# A minibinder against a bacterial auxin-binding protein

The surface covered on this bacterial auxin-binding protein consisted of loops and neighbouring strands, with lysines and arginines set among leucine, proline, threonine and methionine. A 74-residue minibinder met it mainly through its own strands and loops. All structures and binding effects described here were predicted by computation, not measured.

Target sequence: MRTLRTALAAVTSGALLTGCMLFARPPKDLDYSRTRASEGGRYRATIHPQGDTIPQGKLQRWTLHVETAAGAPVDSAAITVDVGMPQHGHGLPTKPRVTRALGHGDYLVEGMKFNMGGWWVVTFRVHADAGTDSVVFNLKL

Starting binder sequence: PPFLSLAAVRRIYAAWSDDDDEELLDYYLYYNRARGEDVLMIRYRYRDGGDEQYAVEFYDENGNALPFPFWEAQ

Co-folded model of the target and the binder:
Amino acid sequence: MRTLRTALAAVTSGALLTGCMLFARPPKDLDYSRTRASEGGRYRATIHPQGDTIPQGKLQRWTLHVETAAGAPVDSAAITVDVGMPQHGHGLPTKPRVTRALGHGDYLVEGMKFNMGGWWVVTFRVHADAGTDSVVFNLKL
Amino acid sequence: PPFLSLAAVRRIYAAWSDDDDEELLDYYLYYNRARGEDVLMIRYRYRDGGDEQYAVEFYDENGNALPFPFWEAQ
Repeated sequence: MRTLRTALAAVTSGALLTGCMLFARPPKDLDYSRTRASEGGRYRATIHPQGDTIPQGKLQRWTLHVETAAGAPVDSAAITVDVGMPQHGHGLPTKPRVTRALGHGDYLVEGMKFNMGGWWVVTFRVHADAGTDSVVFNLKL
Repeated sequence: PPFLSLAAVRRIYAAWSDDDDEELLDYYLYYNRARGEDVLMIRYRYRDGGDEQYAVEFYDENGNALPFPFWEAQ
């Protein structure tokens, strides 16, 4: 029961529960903040999911707010979205992306559908006048 | 060989019927030898920014979503 082992669907003897082994627990002390600084410090971003919670298995839209480190809204950024589950090496069945700039540092993110429960990492790579940097968000579903 | 239960089918279908931006196109039920169970493949269309996009999801015999792509886990 406490083992998280190699055979993805089964322990060595073959008939064990696969779900627990596919969804290993997230590292402790992950930062689940909705506002985070980018890794190089160039930007500060905030995610705004559609509702109070992030539903599993539902196509959804987020608003991403992007500011410089000084707090100025960043318009005209080129932003790419990467979503995955680090403990499973899996991504989304969809292709999340920014589809519209909304003004005032806001961007519409579509194609978000978290098809499994567990630890997801959403990374926004932001390219704008202050340079290129990535902002990383953790989710637990 | 086992097949998806009625409850599993209803669970999957309910998830799809609540989303105006998604359209189920096809489904294929097959026995997956590597897993030793039936697997349901759903192919669907969704819209983002006015564009049509295509995706595939897989479910086990109990109706639980499988990792994407689960076939690369061999």

Each variant was made by substitution in the best design so far, and replaced it only if predicted to bind better.

## The binder's strands and adjoining loops

The first variant changed D to V at position 19 and R to K at position 47, where both residues had grazed target L59. Binding was expected to decrease sharply relative to the starting design. No reliable pose emerged, and such slight original contacts did not explain the loss.

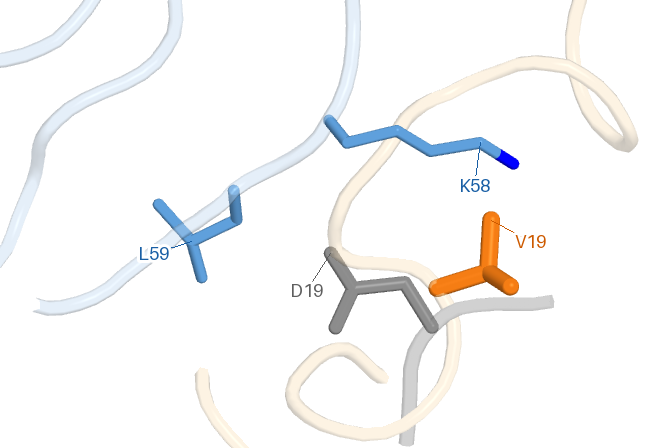
D to V at position 19 near target K58 and L59, overlaid on the earlier pose, with the old side chain gray, the new one orange and target residues blue. These views use one predicted model apiece and draw its polar contacts as dashes; only those that persist from model to model count as bonds in the text.

Next came Y to R at position 44, E to L at 57 and F to L at 68. Y44 had rested on target T94, E57 and F68 on target P93, and E57 had formed a salt bridge with target K113. With these introduced, binding was predicted to weaken greatly. The pose became uncertain, plausibly because two rings and a charge pair went together.

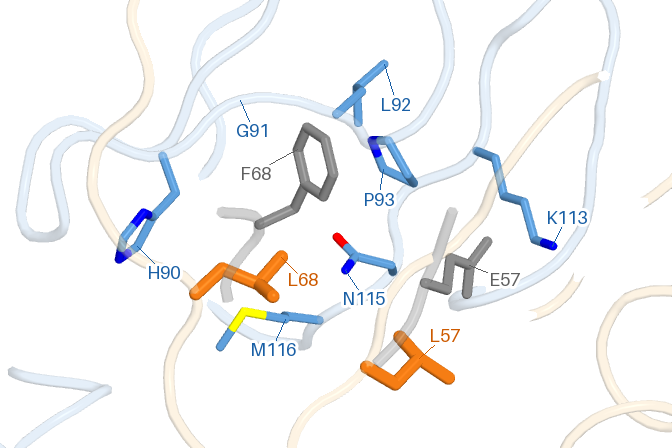
F to L at position 68 and E to L at 57, overlaid near target P93 and K113.

D to E at position 21 accompanied Y to F at 46. D21 had paired with target R61, while Y46 had packed against target L59 and T94 and hydrogen-bonded to the backbone of target K95. This variant was a weaker binder in the prediction, without a dependable pose. Phenylalanine lacks tyrosine's hydroxyl, so the missing hydrogen bond was a possible cause.

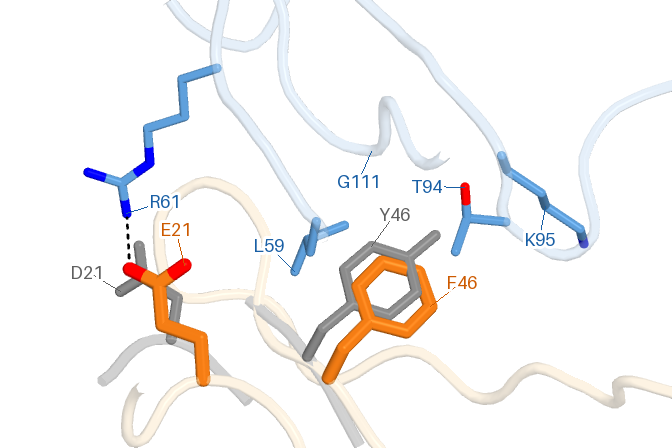
Y to F at position 46 and D to E at 21, with target L59, R61, T94 and K95.

G to T at position 49 altered a loop whose backbone had bonded to target E110, and E to W at 57 replaced the partner of target P93 and K113. Expected binding fell steeply, and no pose was convincing. Threonine may have strained a turn suited to glycine, and tryptophan could not supply the salt bridge.

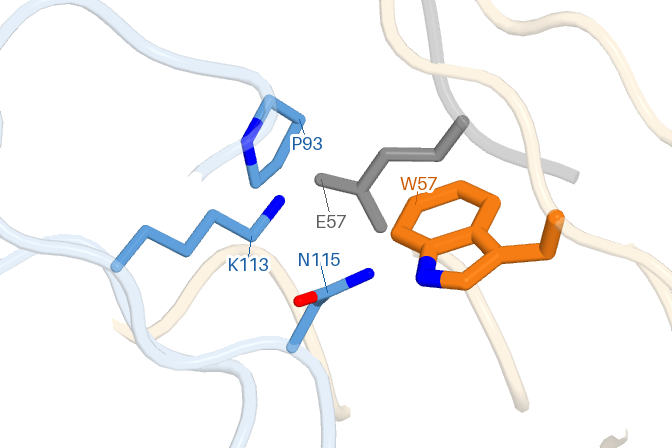
E to W at position 57, overlaid near target P93, K113 and N115.

## The acidic and aromatic contacts

D to E at positions 21 and 51 lengthened the partners of target R61 and R97, respectively. With both in place, predicted binding stayed about the same. Both salt bridges survived, although the pose shifted and binder L66 lost its backbone hydrogen bond to target N115. The arginines' flexible side chains probably accommodated the extra length.

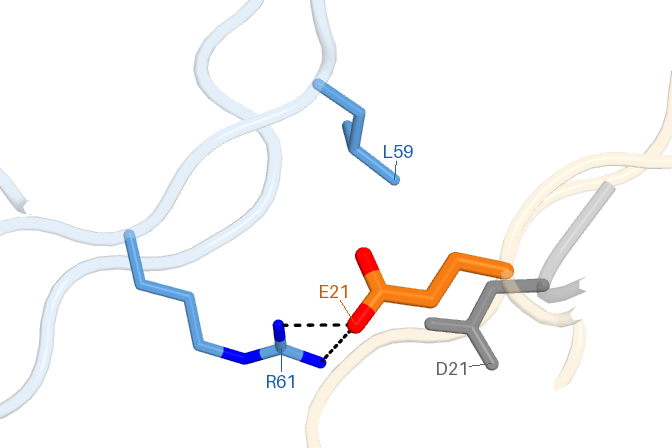
D to E at position 21 near target L59 and R61, with the old binder laid onto the new pose.

Another variant combined Y to R at position 46, E to Q at 57 and P to L at 67. The old residues had contacted target L59, T94 and K95; P93 and K113; and H90 and M116, respectively. It was modelled as a much weaker binder, with no trustworthy pose. Losing an acid and adding an arginine may have suited this basic surface poorly.

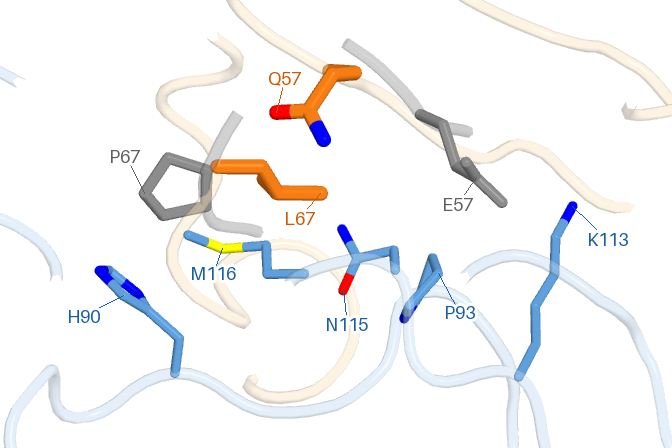
E to Q at position 57 and P to L at 67, overlaid near target H90, P93, K113 and M116.

Y to F at position 44 and F to S at 68 changed the rings lying on target T94 and P93. Binding was expected to drop far below the best design so far. The pose was unresolved. Serine offers little surface to a proline ring, but either substitution could have been responsible.

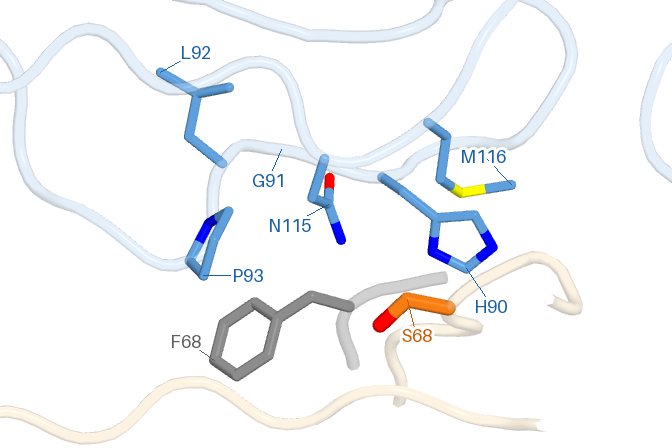
F to S at position 68, overlaid near target H90, L92 and P93.

D to Y at position 18 was paired with A to M at 55. D18 had made no lasting contact, and A55 had only brushed target P93 and T94. The pair was predicted to weaken binding severely and left no credible pose. The contacts offered little explanation, though methionine might have crowded the interface.

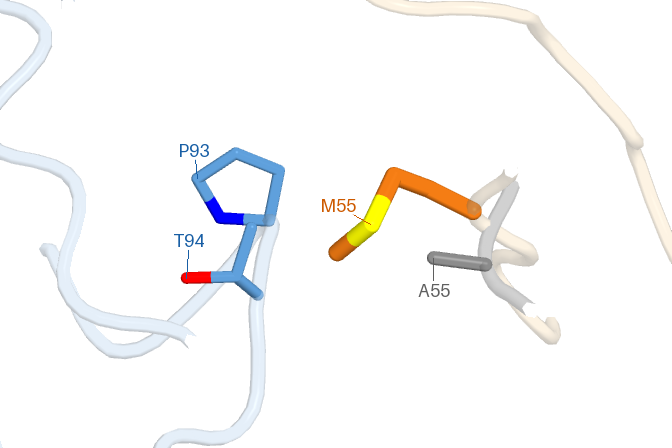
A to M at position 55 beside target P93 and T94.

D to E at position 21 then joined Y to F at 44, altering the partners of target R61 and T94. The result was a far weaker predicted binder whose placement was uncertain. Since E21 had been tolerated alongside E51, suspicion fell on the lost hydroxyl of Y44, although no hydrogen bond from it to the target had been seen.

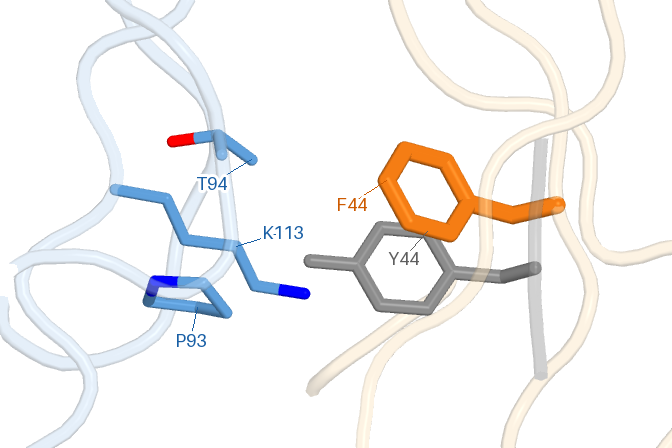
Y to F at position 44, overlaid near target P93, T94 and K113.

D to F at position 19 replaced a light touch on target L59, and Y to N at 46 replaced the ring contacting target L59, T94 and K95. Expected binding decreased markedly, again without a reliable pose. Like phenylalanine and arginine before it, asparagine probably could not reproduce tyrosine's combination of packing and hydrogen bonding.

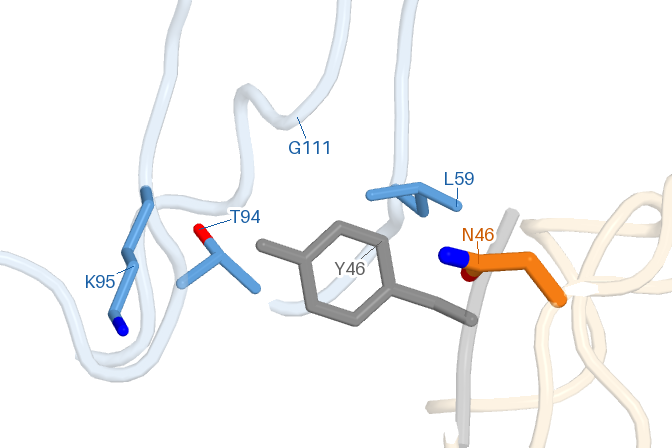
Y to N at position 46, overlaid near target L59, T94 and K95.

## The loops and the second strand

D to A at position 21 and L to I at 66 changed the residues bonded to target R61 and N115. With these substitutions, modelled binding remained roughly level. A21 made no stable contact, I66 merely grazed target N115 and M116, and binder W16 took over from E22 in packing on target K113. The R61 salt bridge therefore appeared dispensable here.

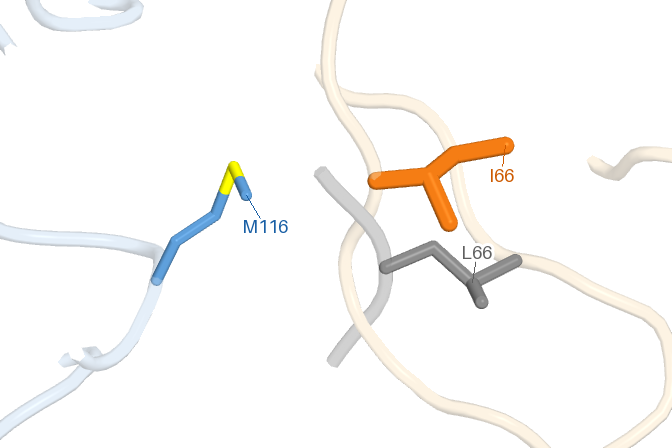
L to I at position 66 beside target M116.

D to L at position 48 was tested alone. The aspartate had formed a salt bridge and a backbone hydrogen bond with target R97, and packed against target T99 and E110. This variant was a stronger predicted binder and became the best design so far. Leucine kept the backbone bond and packed on all three residues, though binder L66 lost its bond to target N115. Covering arginine's hydrocarbon stem, and removing a negative charge beside E110, probably outweighed the lost salt bridge.

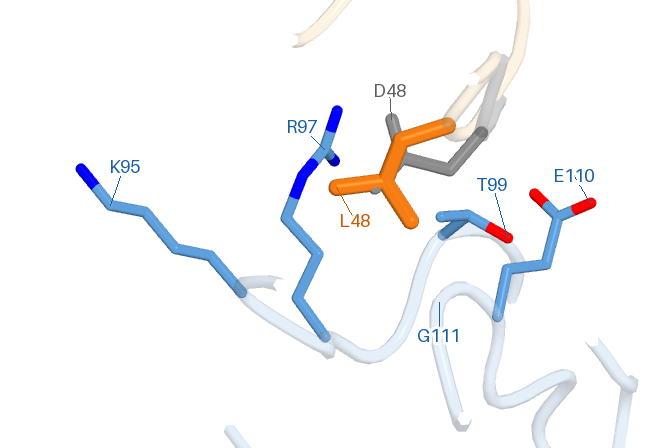
D to L at position 48 among target R97, T99 and E110.

W to Y at position 16, L to D at 48 and P to H at 67 followed. W16 had skimmed target K113, L48 had covered target R97, T99 and E110, and P67 had rested on target H90 and M116. Binding was expected to decrease. In a shifted pose, Y16 hydrogen-bonded to K113 and D48 regained its salt bridge, but H67 packed only on H90. Reduced nonpolar packing was the likely cost.

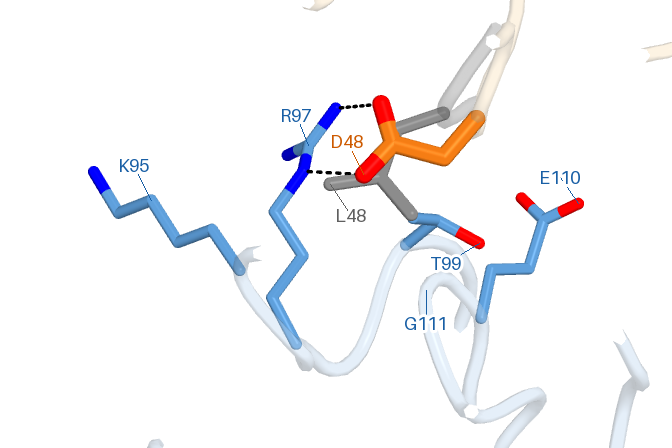
L to D at position 48 near target R97, T99 and E110, with the old binder laid onto the new pose.

## The first helix and nearby strands

D to Q at position 19 and R to L at 47 replaced two glancing contacts with target L59. With both introduced, predicted binding improved, and the pair was carried forward. Q19 hydrogen-bonded to the backbone of target G57, while L47 still only grazed L59. Target R97 lost its bonds to binder L48 and D51. Glutamine's amide can donate a hydrogen bond, unlike the valine and phenylalanine side chains tried earlier, and may have helped, though its effect was not isolated.

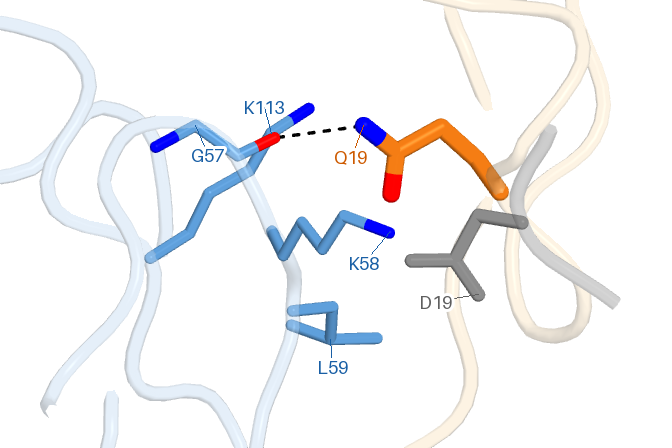
D to Q at position 19 beside target G57, K58 and L59.

W to F at position 16 came with E to I at 22. W16 had brushed target K113, and E22 had packed on target L59 and K113, forming a salt bridge with the latter. The variant was modelled as a stronger binder and was kept. F16 remained peripheral, and I22 preserved both packing contacts. As the pose shifted, binder Q19 gained packing on target K58 and a bond to the L59 backbone, and binder Y44 reached K113. Isoleucine plausibly suited the leucine and the lysine's stem.

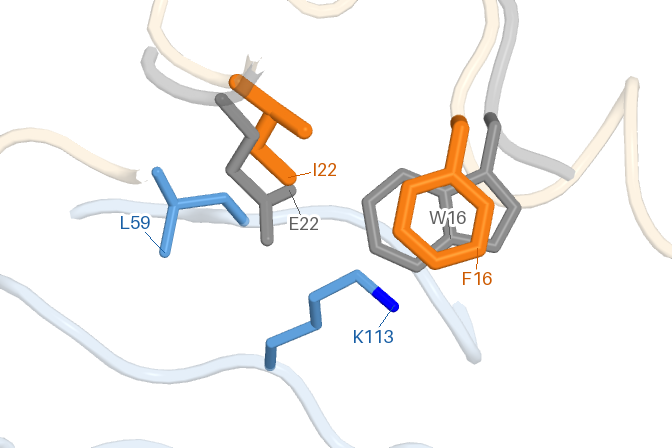
E to I at position 22 and W to F at 16 near target L59 and K113, with the old binder laid onto the new pose.

Y to K at position 27 changed a residue without persistent contacts, and L to M at 48 changed the one covering target R97, T99 and E110. Expected binding stayed about level with the best design so far. K27 remained unengaged, while M48 traded T99 for target K95 and P96, suggesting that either nonpolar chain could serve.

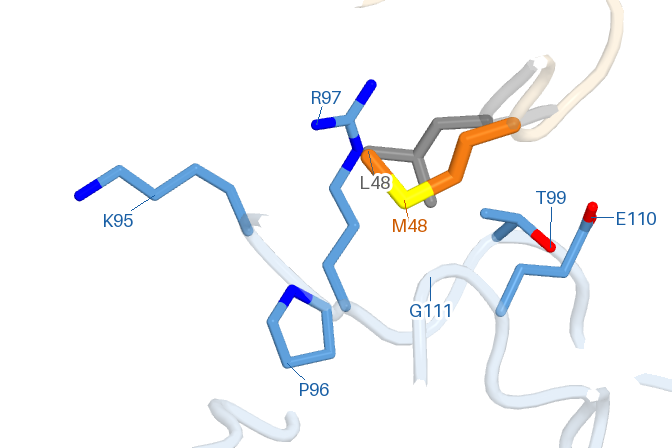
L to M at position 48 among target K95, P96, R97, T99 and E110.

E to K at position 23, L to F at 24 and Y to F at 28 altered first-strand residues with no regular hold on the target. Together they left predicted binding essentially unchanged. Their replacements made no lasting contacts either, which probably explained the tolerance.

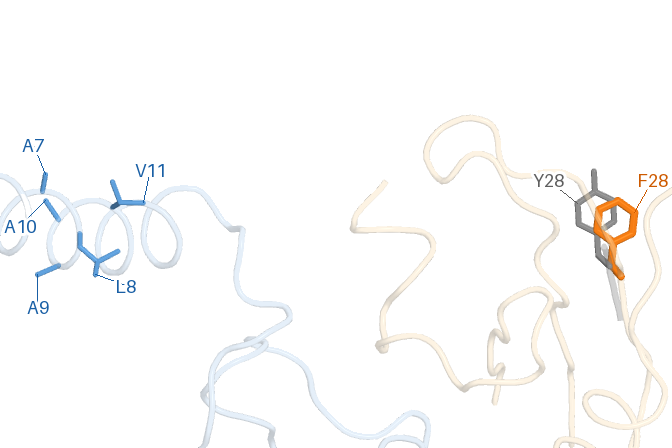
Y to F at position 28, with target residues A7 to V11.

N to S at position 32, V to R at 56 and L to I at 66 were combined. N32 had lacked steady contacts, V56 had skimmed target P93, and the L66 backbone had again been bonded to target N115. This variant was a stronger predicted binder and was retained. S32 stayed unengaged, R56 grazed P93, and I66 only brushed target N115 and M116. The pose shifted, restoring the salt bridge from binder D51 to target R97 but drawing binder F68 off target L92 and P93. These contacts did not clearly explain the gain.

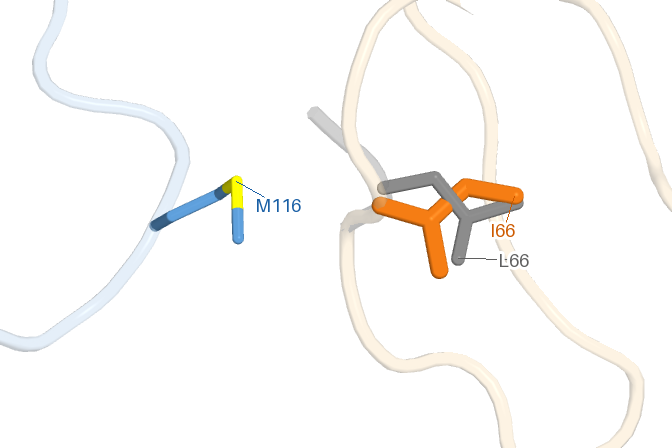
L to I at position 66 near target M116, with the old binder laid onto the new pose.

## The interface as a whole

That variant was the best overall, with a confidently modelled interface and far stronger predicted binding than the start. It carried F16, Q19, I22, S32, L47, L48, R56 and I66.

Final binder sequence: PPFLSLAAVRRIYAAFSDQDDIELLDYYLYYSRARGEDVLMIRYRYLLGGDEQYAREFYDENGNAIPFPFWEAQ

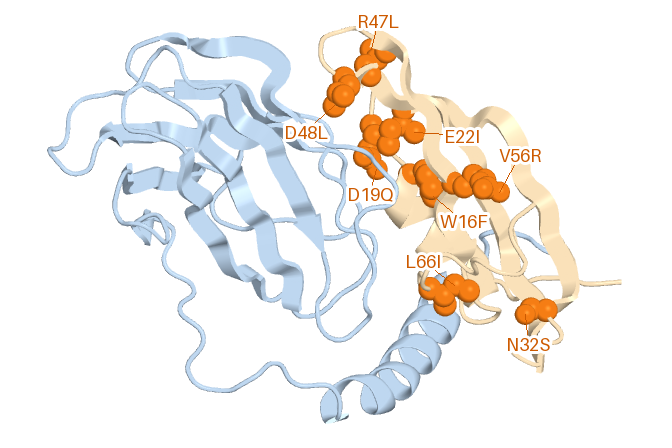
The final complex, with the target pale blue, the binder pale orange and side chains differing from the start as orange spheres.

The predictions favored keeping binder Y44 and Y46 over target T94, G49 beside target E110, E57 against target P93 and K113, and P67 on target H90 and M116. Every variant replacing one of these lost predicted binding, though always alongside other substitutions. Even tyrosine to phenylalanine looked worth avoiding, as did the combination of Y18 and M55.

Around that core, they favored leucine or methionine over aspartate at binder position 48, facing target R97 and E110. With less certainty, they favored isoleucine at 22 against target L59 and K113, and glutamine rather than a nonpolar residue at 19, within reach of the target backbone. Either acid served at 51, and the charge at 21 seemed optional. A basic target residue did not always call for another acid, since packing along its stem could apparently serve as well or better.